Biochemist: The target is an AcrR-family DNA-binding transcriptional regulator from Actinomycetes.

Target sequence: MAAPTLTPRGKWIEEGLRALAAGGPEAVRVDPLAKALGVTRGGFYWHFANRQALLEEMLDAWERMGTDEVIERVETEGGDPRGKVRRAGALSFSAELLPVDLAVRDWARRDPAVAERLRRVDNRRMEYARTLFRAFCEDEDEVEIRSVLAFSLVVGNHFLAADHGARSRQDVLELAMERLLT

Starting minibinder: PPPDVARKIRSFYRRVLSRGPRTPADREALRAFRAWLRAVIRRDPDAFADLSDEEFELLDRIMSAP

The predicted pose of the binder on its target:
């Protein structure tokens, strides 16, 4: 999330991502976005050729947030590879990014072009996970297994509605991640 | 805003988009009209401020048509 002032074009993209997260691609409409931003709806066309162009820019932003920006933040802080795995997971499924990511995954079920974009982005995320696990695992099968399990854990945790008895959801997630980092 | 922007939007929509399948000439006219609309907003960011909700919907359909 940008703390500094966004450009006018960037404000449209951010508000579009918020709408996408809340109501899917159908909620991304020029008139409601303009009202939310406090600007004229005609000003949209100064920045974008049409609604589809905004949707494409939103997907580009989602991709950067979930790949380039996560990697940059993890690598800039540095530290040991196991700590990097924990931080990558926390950033990828933060309150900021997770709602957008889930909306894109749902949208991909109905839109082949979005599904292809999601496949490419997941491939990039998996490759980063493999890079991190290679730093302390020499067996390539083990690297792949841990990468799949770590990614599946954080994505799947959203969909699993089970209770864990005396343990909180966070406790179980931490235990599972610790197992994956041995 | 330039006089007649709203009228041109309504007229163009009726003539080109509302009449069924578009011919190659209709597609060329659509590209040209979009280019003109973008030039209008580029010169005056408030050019569309006085459009009614209905007129703005037509504008959106024109800009989004395949």
């Amino acid at each position: 999330m940008a703390a500094p002032t966004l450009t006018p074009r960037g404000k449209w993209i951010e508000e579009g991502l918020r709408a996408l997260a809340a109501g899917g691609p159908e909620a991304v409409r020029v008139d409601p976005l303009a009202k939310a931003l406090g600007v004229t709806r005609g000003g949209f066309y100064w920045h974008f050729a049409n609604r589809q162009a905004l949707l494409e820019e939103m997907l580009d932003a989602w991709e950067r947030m979930g790949t380039d920006e996560v990697i940059e933040r993890v690598e800039t802080e540095g530290g040991d590879p196991r700590g990097k795995v924990r931080r990558a997971g926390a950033l990828s499924f933060s309150a900021e990014l997770l709602p957008v990511d889930l909306a894109v995954r749902d949208w991909a079920r109905r839109d082949p072009a979005v599904a292809e974009r999601l496949r490419r982005v997941d491939n990039r995320r998996m490759e980063y996970a493999r890079t991190l696990f290679r730093a302390f695992c020499e067996d390539e099968d083990e690297v792949e297994i841990r990468s799949v399990l770590a990614f599946s854990l954080v994505v799947g945790n959203h969909f699993l509605a089970a209770d864990h008895g005396a343990r909180s959801r966070q406790d179980v997630l931490e235990l599972a991640m610790e197992r994956l980092l041995t | 805003p330039p006089p007649d922007v709203a009228r041109k939007i309504r007229s163009f929509y009726r003539r080109v988009l509302s009449r069924g399948p578009r011919t190659p000439a209709d597609r060329e006219a659509l590209r040209a009209f979009r280019a003109w609309l973008r030039a209008v907003i580029r010169r005056d960011p408030d050019a569309f401020a006085d459009l009614s909700d209905e007129e703005f919907e037509l504008l959106d359909r024109i800009m989004s048509a395949p």

Structural biologist: All structures and outcomes here are computed predictions, plausible but unverified by measurement.

Biochemist: Would the I41Y variant outcompete the starting design?

Structural biologist: No, it's predicted to lose. Ile41, in the binder's second helix, rests against the target's Trp46. Tyrosine leaves the binding pose uncertain, perhaps because its ring is too bulky. The start remains the working design.

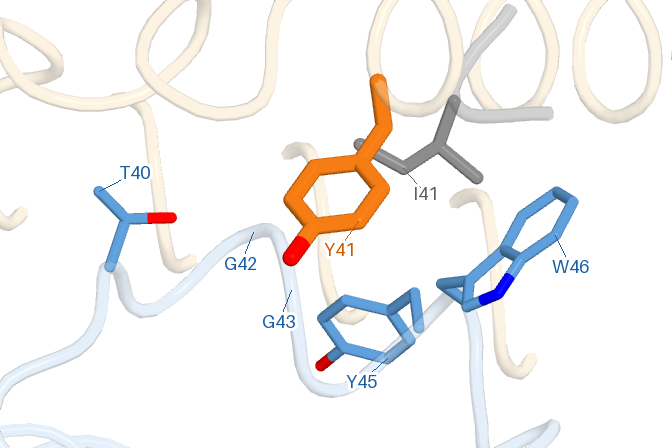
I41Y near target Tyr45 and Trp46, with the old side chain gray, the new one orange and target residues blue. Only one of the repeated predictions is pictured each time, with dashes for its possible hydrogen bonds; a bond that most other predictions lack is treated as absent in the text.

Biochemist: Is A49D an improvement over the working design?

Structural biologist: Yes, a predicted improvement. The binder's loop residue Ala49 has no lasting contact, whereas aspartate sits against target Thr40 and hydrogen-bonds to it. A carboxylate suits that polar partner. The swap carries forward.

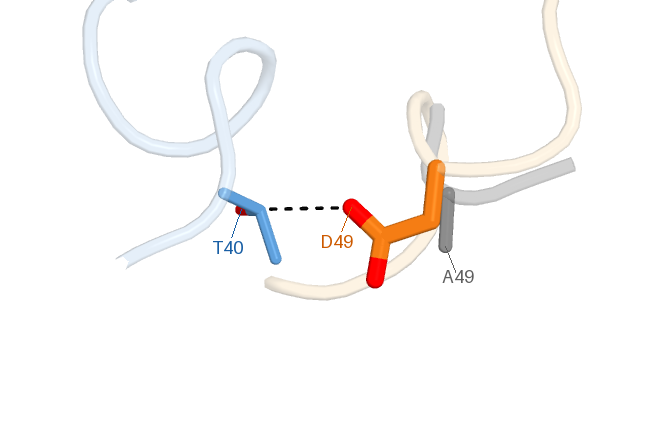
A49D beside target Thr40.

Biochemist: For binding, is I41V an improvement or a regression?

Structural biologist: A predicted regression. Valine touches target Tyr45 where isoleucine touches Trp46. Being one carbon shorter, it may cover the tryptophan less well.

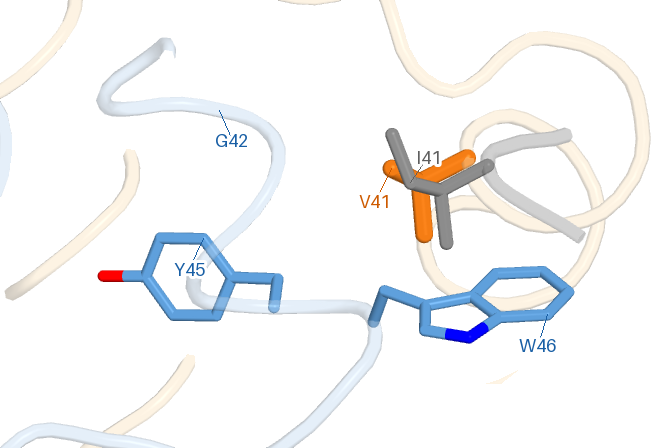
I41V with target Gly42, Tyr45 and Trp46.

Biochemist: Can I order M63S without worrying about losing binding?

Structural biologist: No, binding is expected to drop sharply. Met63, in the binder's third helix, lies against target Tyr45 and makes a backbone hydrogen bond to target Asn50. Serine gives no reliable pose. It still has a backbone, so the missing nonpolar side chain is the likelier cause.

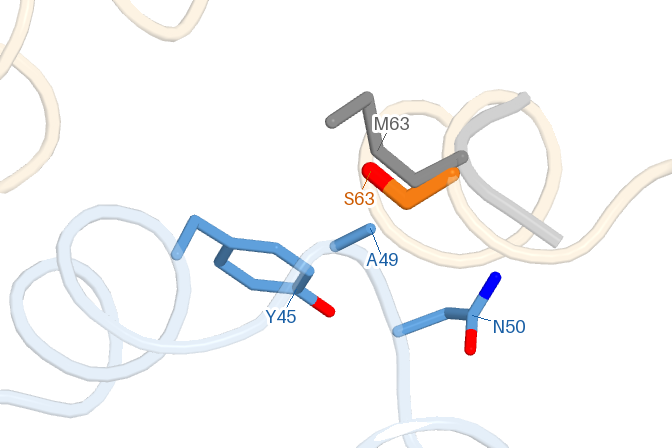
M63S with target Tyr45, Ala49 and Asn50.

Biochemist: Would L59K outcompete the working design?

Structural biologist: No, it's predicted to lose badly. Leu59, on the same binder helix, also leans on target Tyr45. With lysine, the complex is poorly defined, probably because burying a charge against that ring is costly.

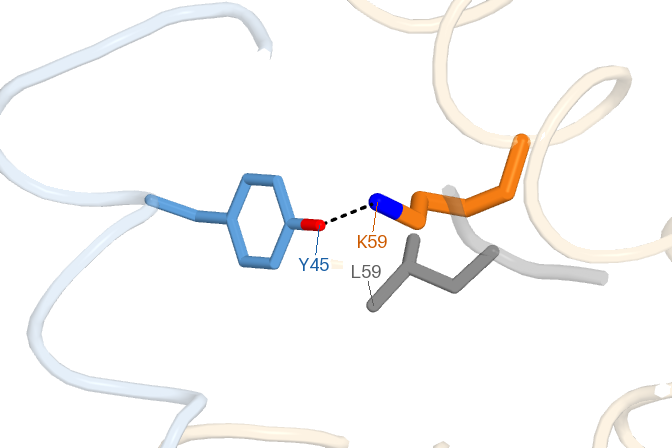
L59K beside target Tyr45.

Biochemist: Does I41K improve binding?

Structural biologist: No, it's a large step backward in the predictions. Isoleucine's contact with target Trp46 gives way to an uncertain pose. A flexible, charged side chain seems a poor substitute for a compact hydrophobic one.

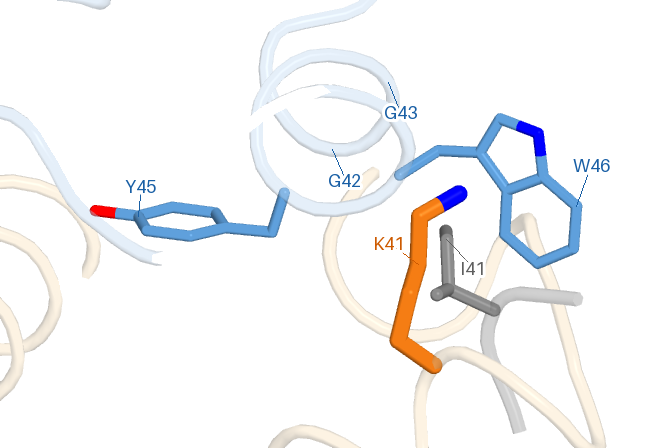
I41K near target Gly42, Gly43, Tyr45 and Trp46.

Biochemist: Is R38I+F56N an improvement or a regression?

Structural biologist: A large predicted regression, with no convincing placement of the binder. Its second-helix Arg38 only grazes target Ala49, but its third-helix Phe56 nestles among target Val30, Arg41, Gly42 and Tyr45. Trading that broad ring for a small amide is the likelier problem, though this round doesn't separate the swaps.

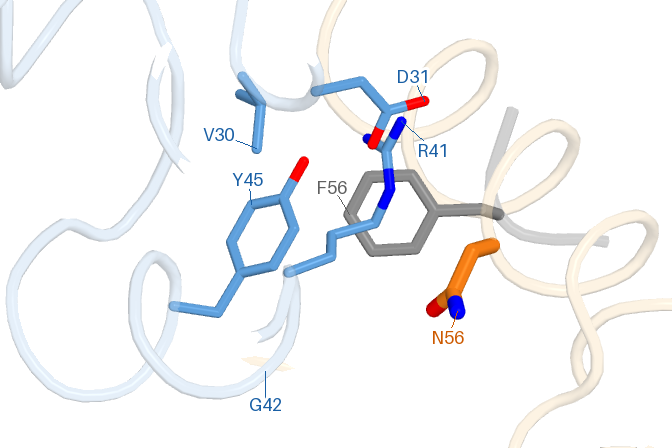
F56N among target Val30, Arg41, Gly42 and Tyr45.

Biochemist: Can I order S64T and expect to keep binding?

Structural biologist: No, predicted binding drops. Ser64, in the binder's third helix, brushes target Asn50, and threonine brushes both Asn50 and Arg51. Such faint contacts don't explain the loss.

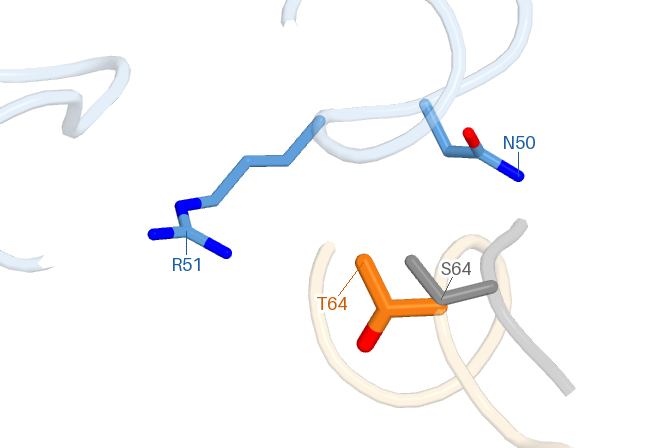
S64T beside target Asn50 and Arg51.

Biochemist: Would L51E beat the working design?

Structural biologist: No, it's expected to fall far behind. The binder's loop residue Leu51 makes a backbone hydrogen bond to target Arg41, and glutamate yields no dependable pose. An acid near arginine sounds attractive, but leucine may help shape the loop for that bond.

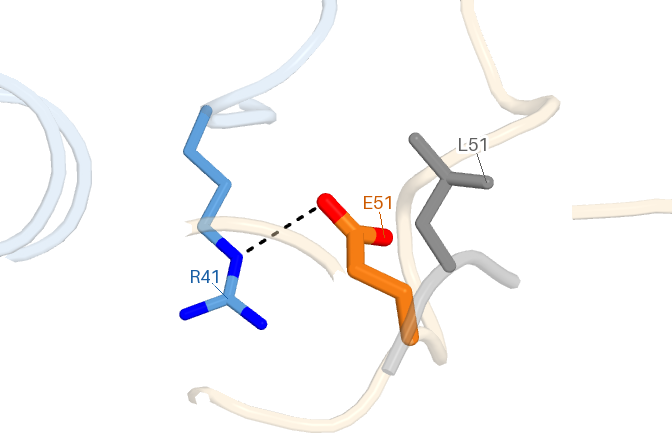
L51E beside target Arg41.

Biochemist: Is D46N+D60I an improvement?

Structural biologist: Yes, a large predicted improvement, and both swaps join the working design. Binder loop position 46 has no persistent contact before or after. In the third helix, Asp60 hydrogen-bonds to target Tyr45, while Ile60 merely skims it, so the contacts don't account for the gain. Shedding two negative charges or favoring the helix might help, but neither swap can be credited alone.

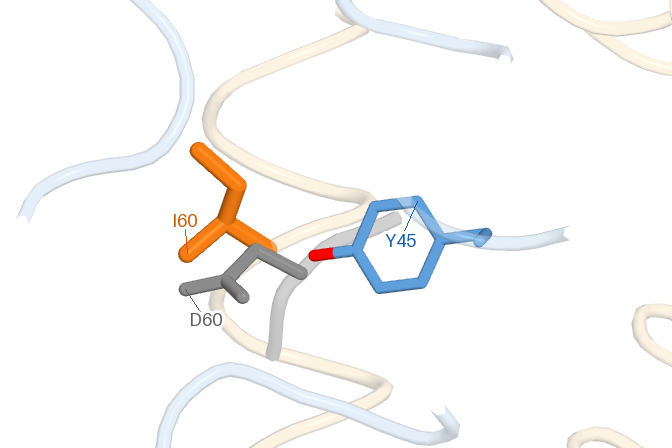
D60I beside target Tyr45.

Biochemist: Does L59F count as an improvement or a regression?

Structural biologist: A severe regression, as modelled. Leucine fits against target Tyr45, but phenylalanine leaves the docking unresolved. Since lysine also fails here, shape probably matters as well as hydrophobicity.

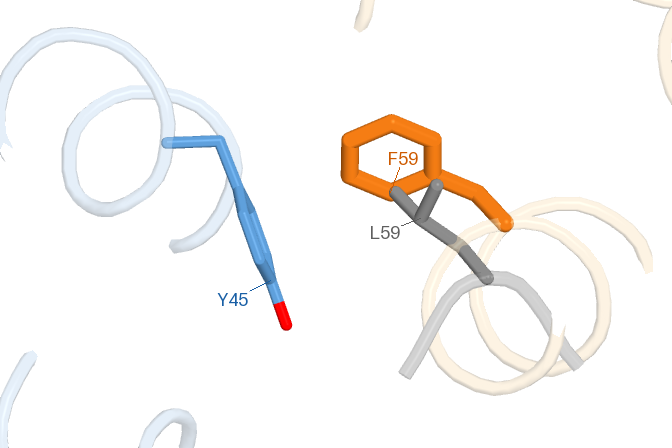
L59F with target Tyr45.

Biochemist: Can I order I41M+M63W without risking binding?

Structural biologist: No, expect a steep drop. In the working design, Ile41 meets target Tyr45 and Trp46, and Met63 meets target Tyr45 and Asn50. The variant has no trustworthy pose. Both replacements are hydrophobic but differently shaped, and either could spoil the fit.

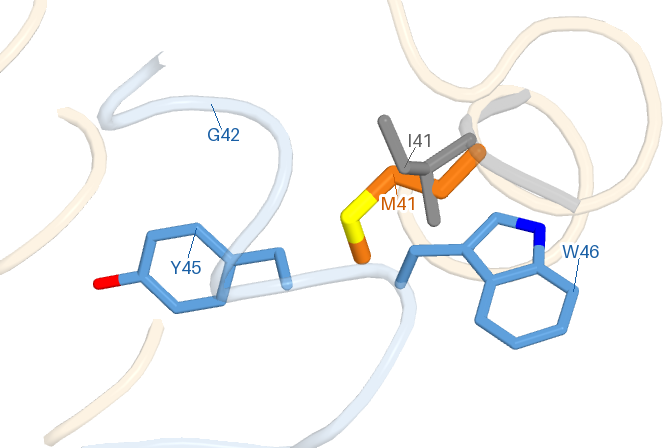
I41M, laid onto the earlier design's pose, with target Gly42, Tyr45 and Trp46.

Biochemist: Would G20P outcompete the working design?

Structural biologist: Plausibly not; they're predicted to be evenly matched. Neither glycine nor proline in this binder loop keeps contact with the target, which may explain the tolerance. Gly20 stays.

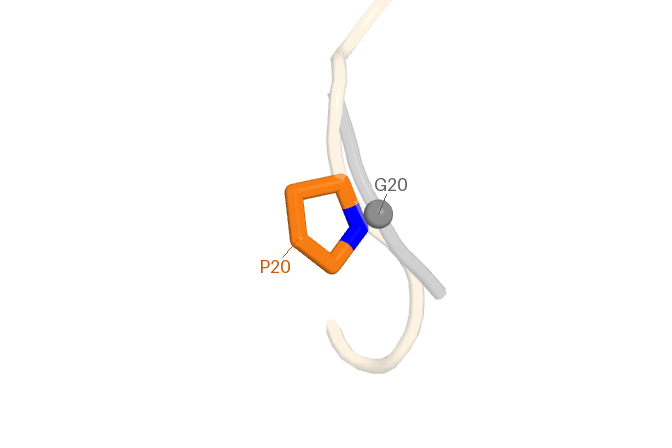
G20P, with no target residue close enough to draw.

Biochemist: Is L59A an improvement for binding?

Structural biologist: No, it's a big predicted step backward, with no clear bound arrangement. Alanine's methyl group is probably too short to replace leucine against target Tyr45.

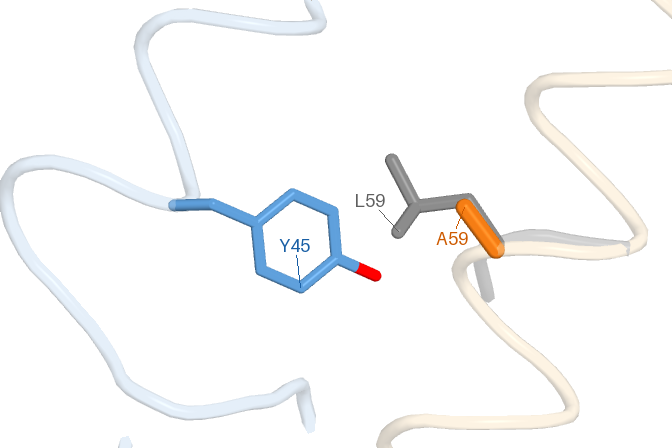
L59A, laid onto the earlier design's pose, beside target Tyr45.

Biochemist: Is S64D an improvement or a regression?

Structural biologist: A predicted improvement, and it's kept. Binder Ser64 now lightly touches target Asn50 and Arg51, whereas aspartate hydrogen-bonds to the backbone of Arg51. Its carboxylate may reach a backbone NH that the serine and threonine hydroxyls don't engage.

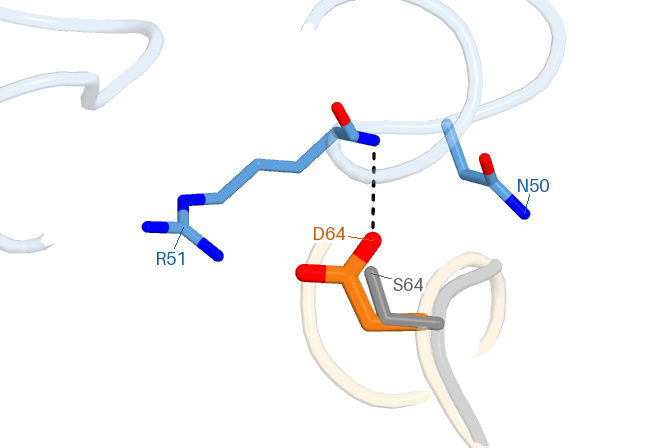
S64D with target Asn50 and Arg51.

Biochemist: Can I order I41F+P45L without losing binding?

Structural biologist: No, computed binding falls a long way. Binder Ile41 rests on target Tyr45 and Trp46, and the binder's loop residue Pro45 also meets that tryptophan. With both swapped, the pose becomes doubtful. Phenylalanine may crowd the site, as tyrosine might, or losing proline may loosen the loop; this round can't distinguish them.

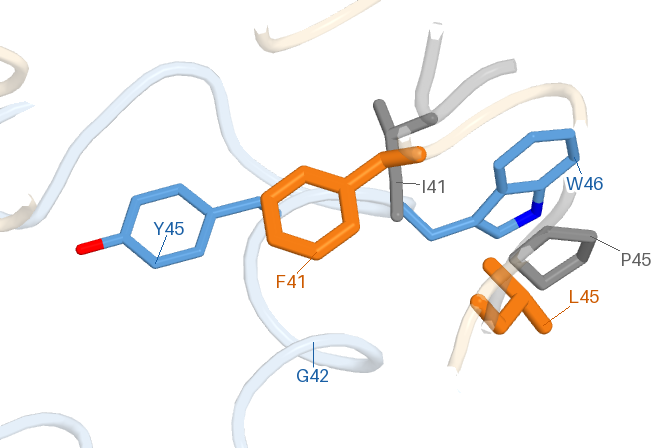
I41F+P45L near target Gly42, Tyr45 and Trp46.

Biochemist: Which design comes out best overall?

Structural biologist: The one carrying D46N+A49D+D60I+S64D. It's predicted to bind far better than the start, with a confidently modelled interface.

Final sequence: PPPDVARKIRSFYRRVLSRGPRTPADREALRAFRAWLRAVIRRDPNAFDDLSDEEFELLIRIMDAP

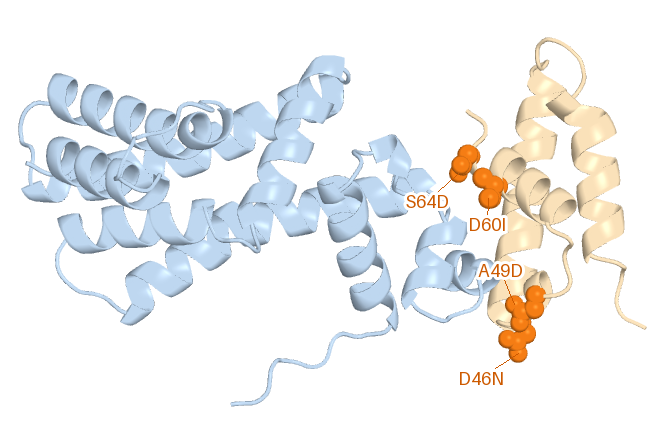
The whole final complex, with the target pale blue, the binder pale orange and side chains that differ from the start as orange spheres.

Biochemist: So what does this target want from a binder?

Structural biologist: The predictions favor closely fitted nonpolar side chains around the target's Tyr45 and Trp46. The binder's Ile41 touches both, its Pro45 covers the tryptophan, and its Phe48, Phe56, Leu59 and Met63 gather around the tyrosine. Isoleucine at 41 and leucine at 59 beat every replacement tried, whether smaller, aromatic or charged, and methionine at 63 far outdoes serine. The case for Pro45 and Phe56 is less direct, since they change only alongside other swaps, and Phe48 is never varied.

Around that core, they favor polar partners. The binder's Leu51 and Ser52 make backbone hydrogen bonds to target Arg41, and its Asp53 adds a salt bridge. Aspartate suits binder position 49, by target Thr40, and position 64, by the backbone of target Arg51. Binder Asn46 and Ile60 are favored as a pair, for reasons the contacts leave open.

They argue against resizing or charging the hydrophobic core, putting glutamate at binder position 51, or using threonine at 64.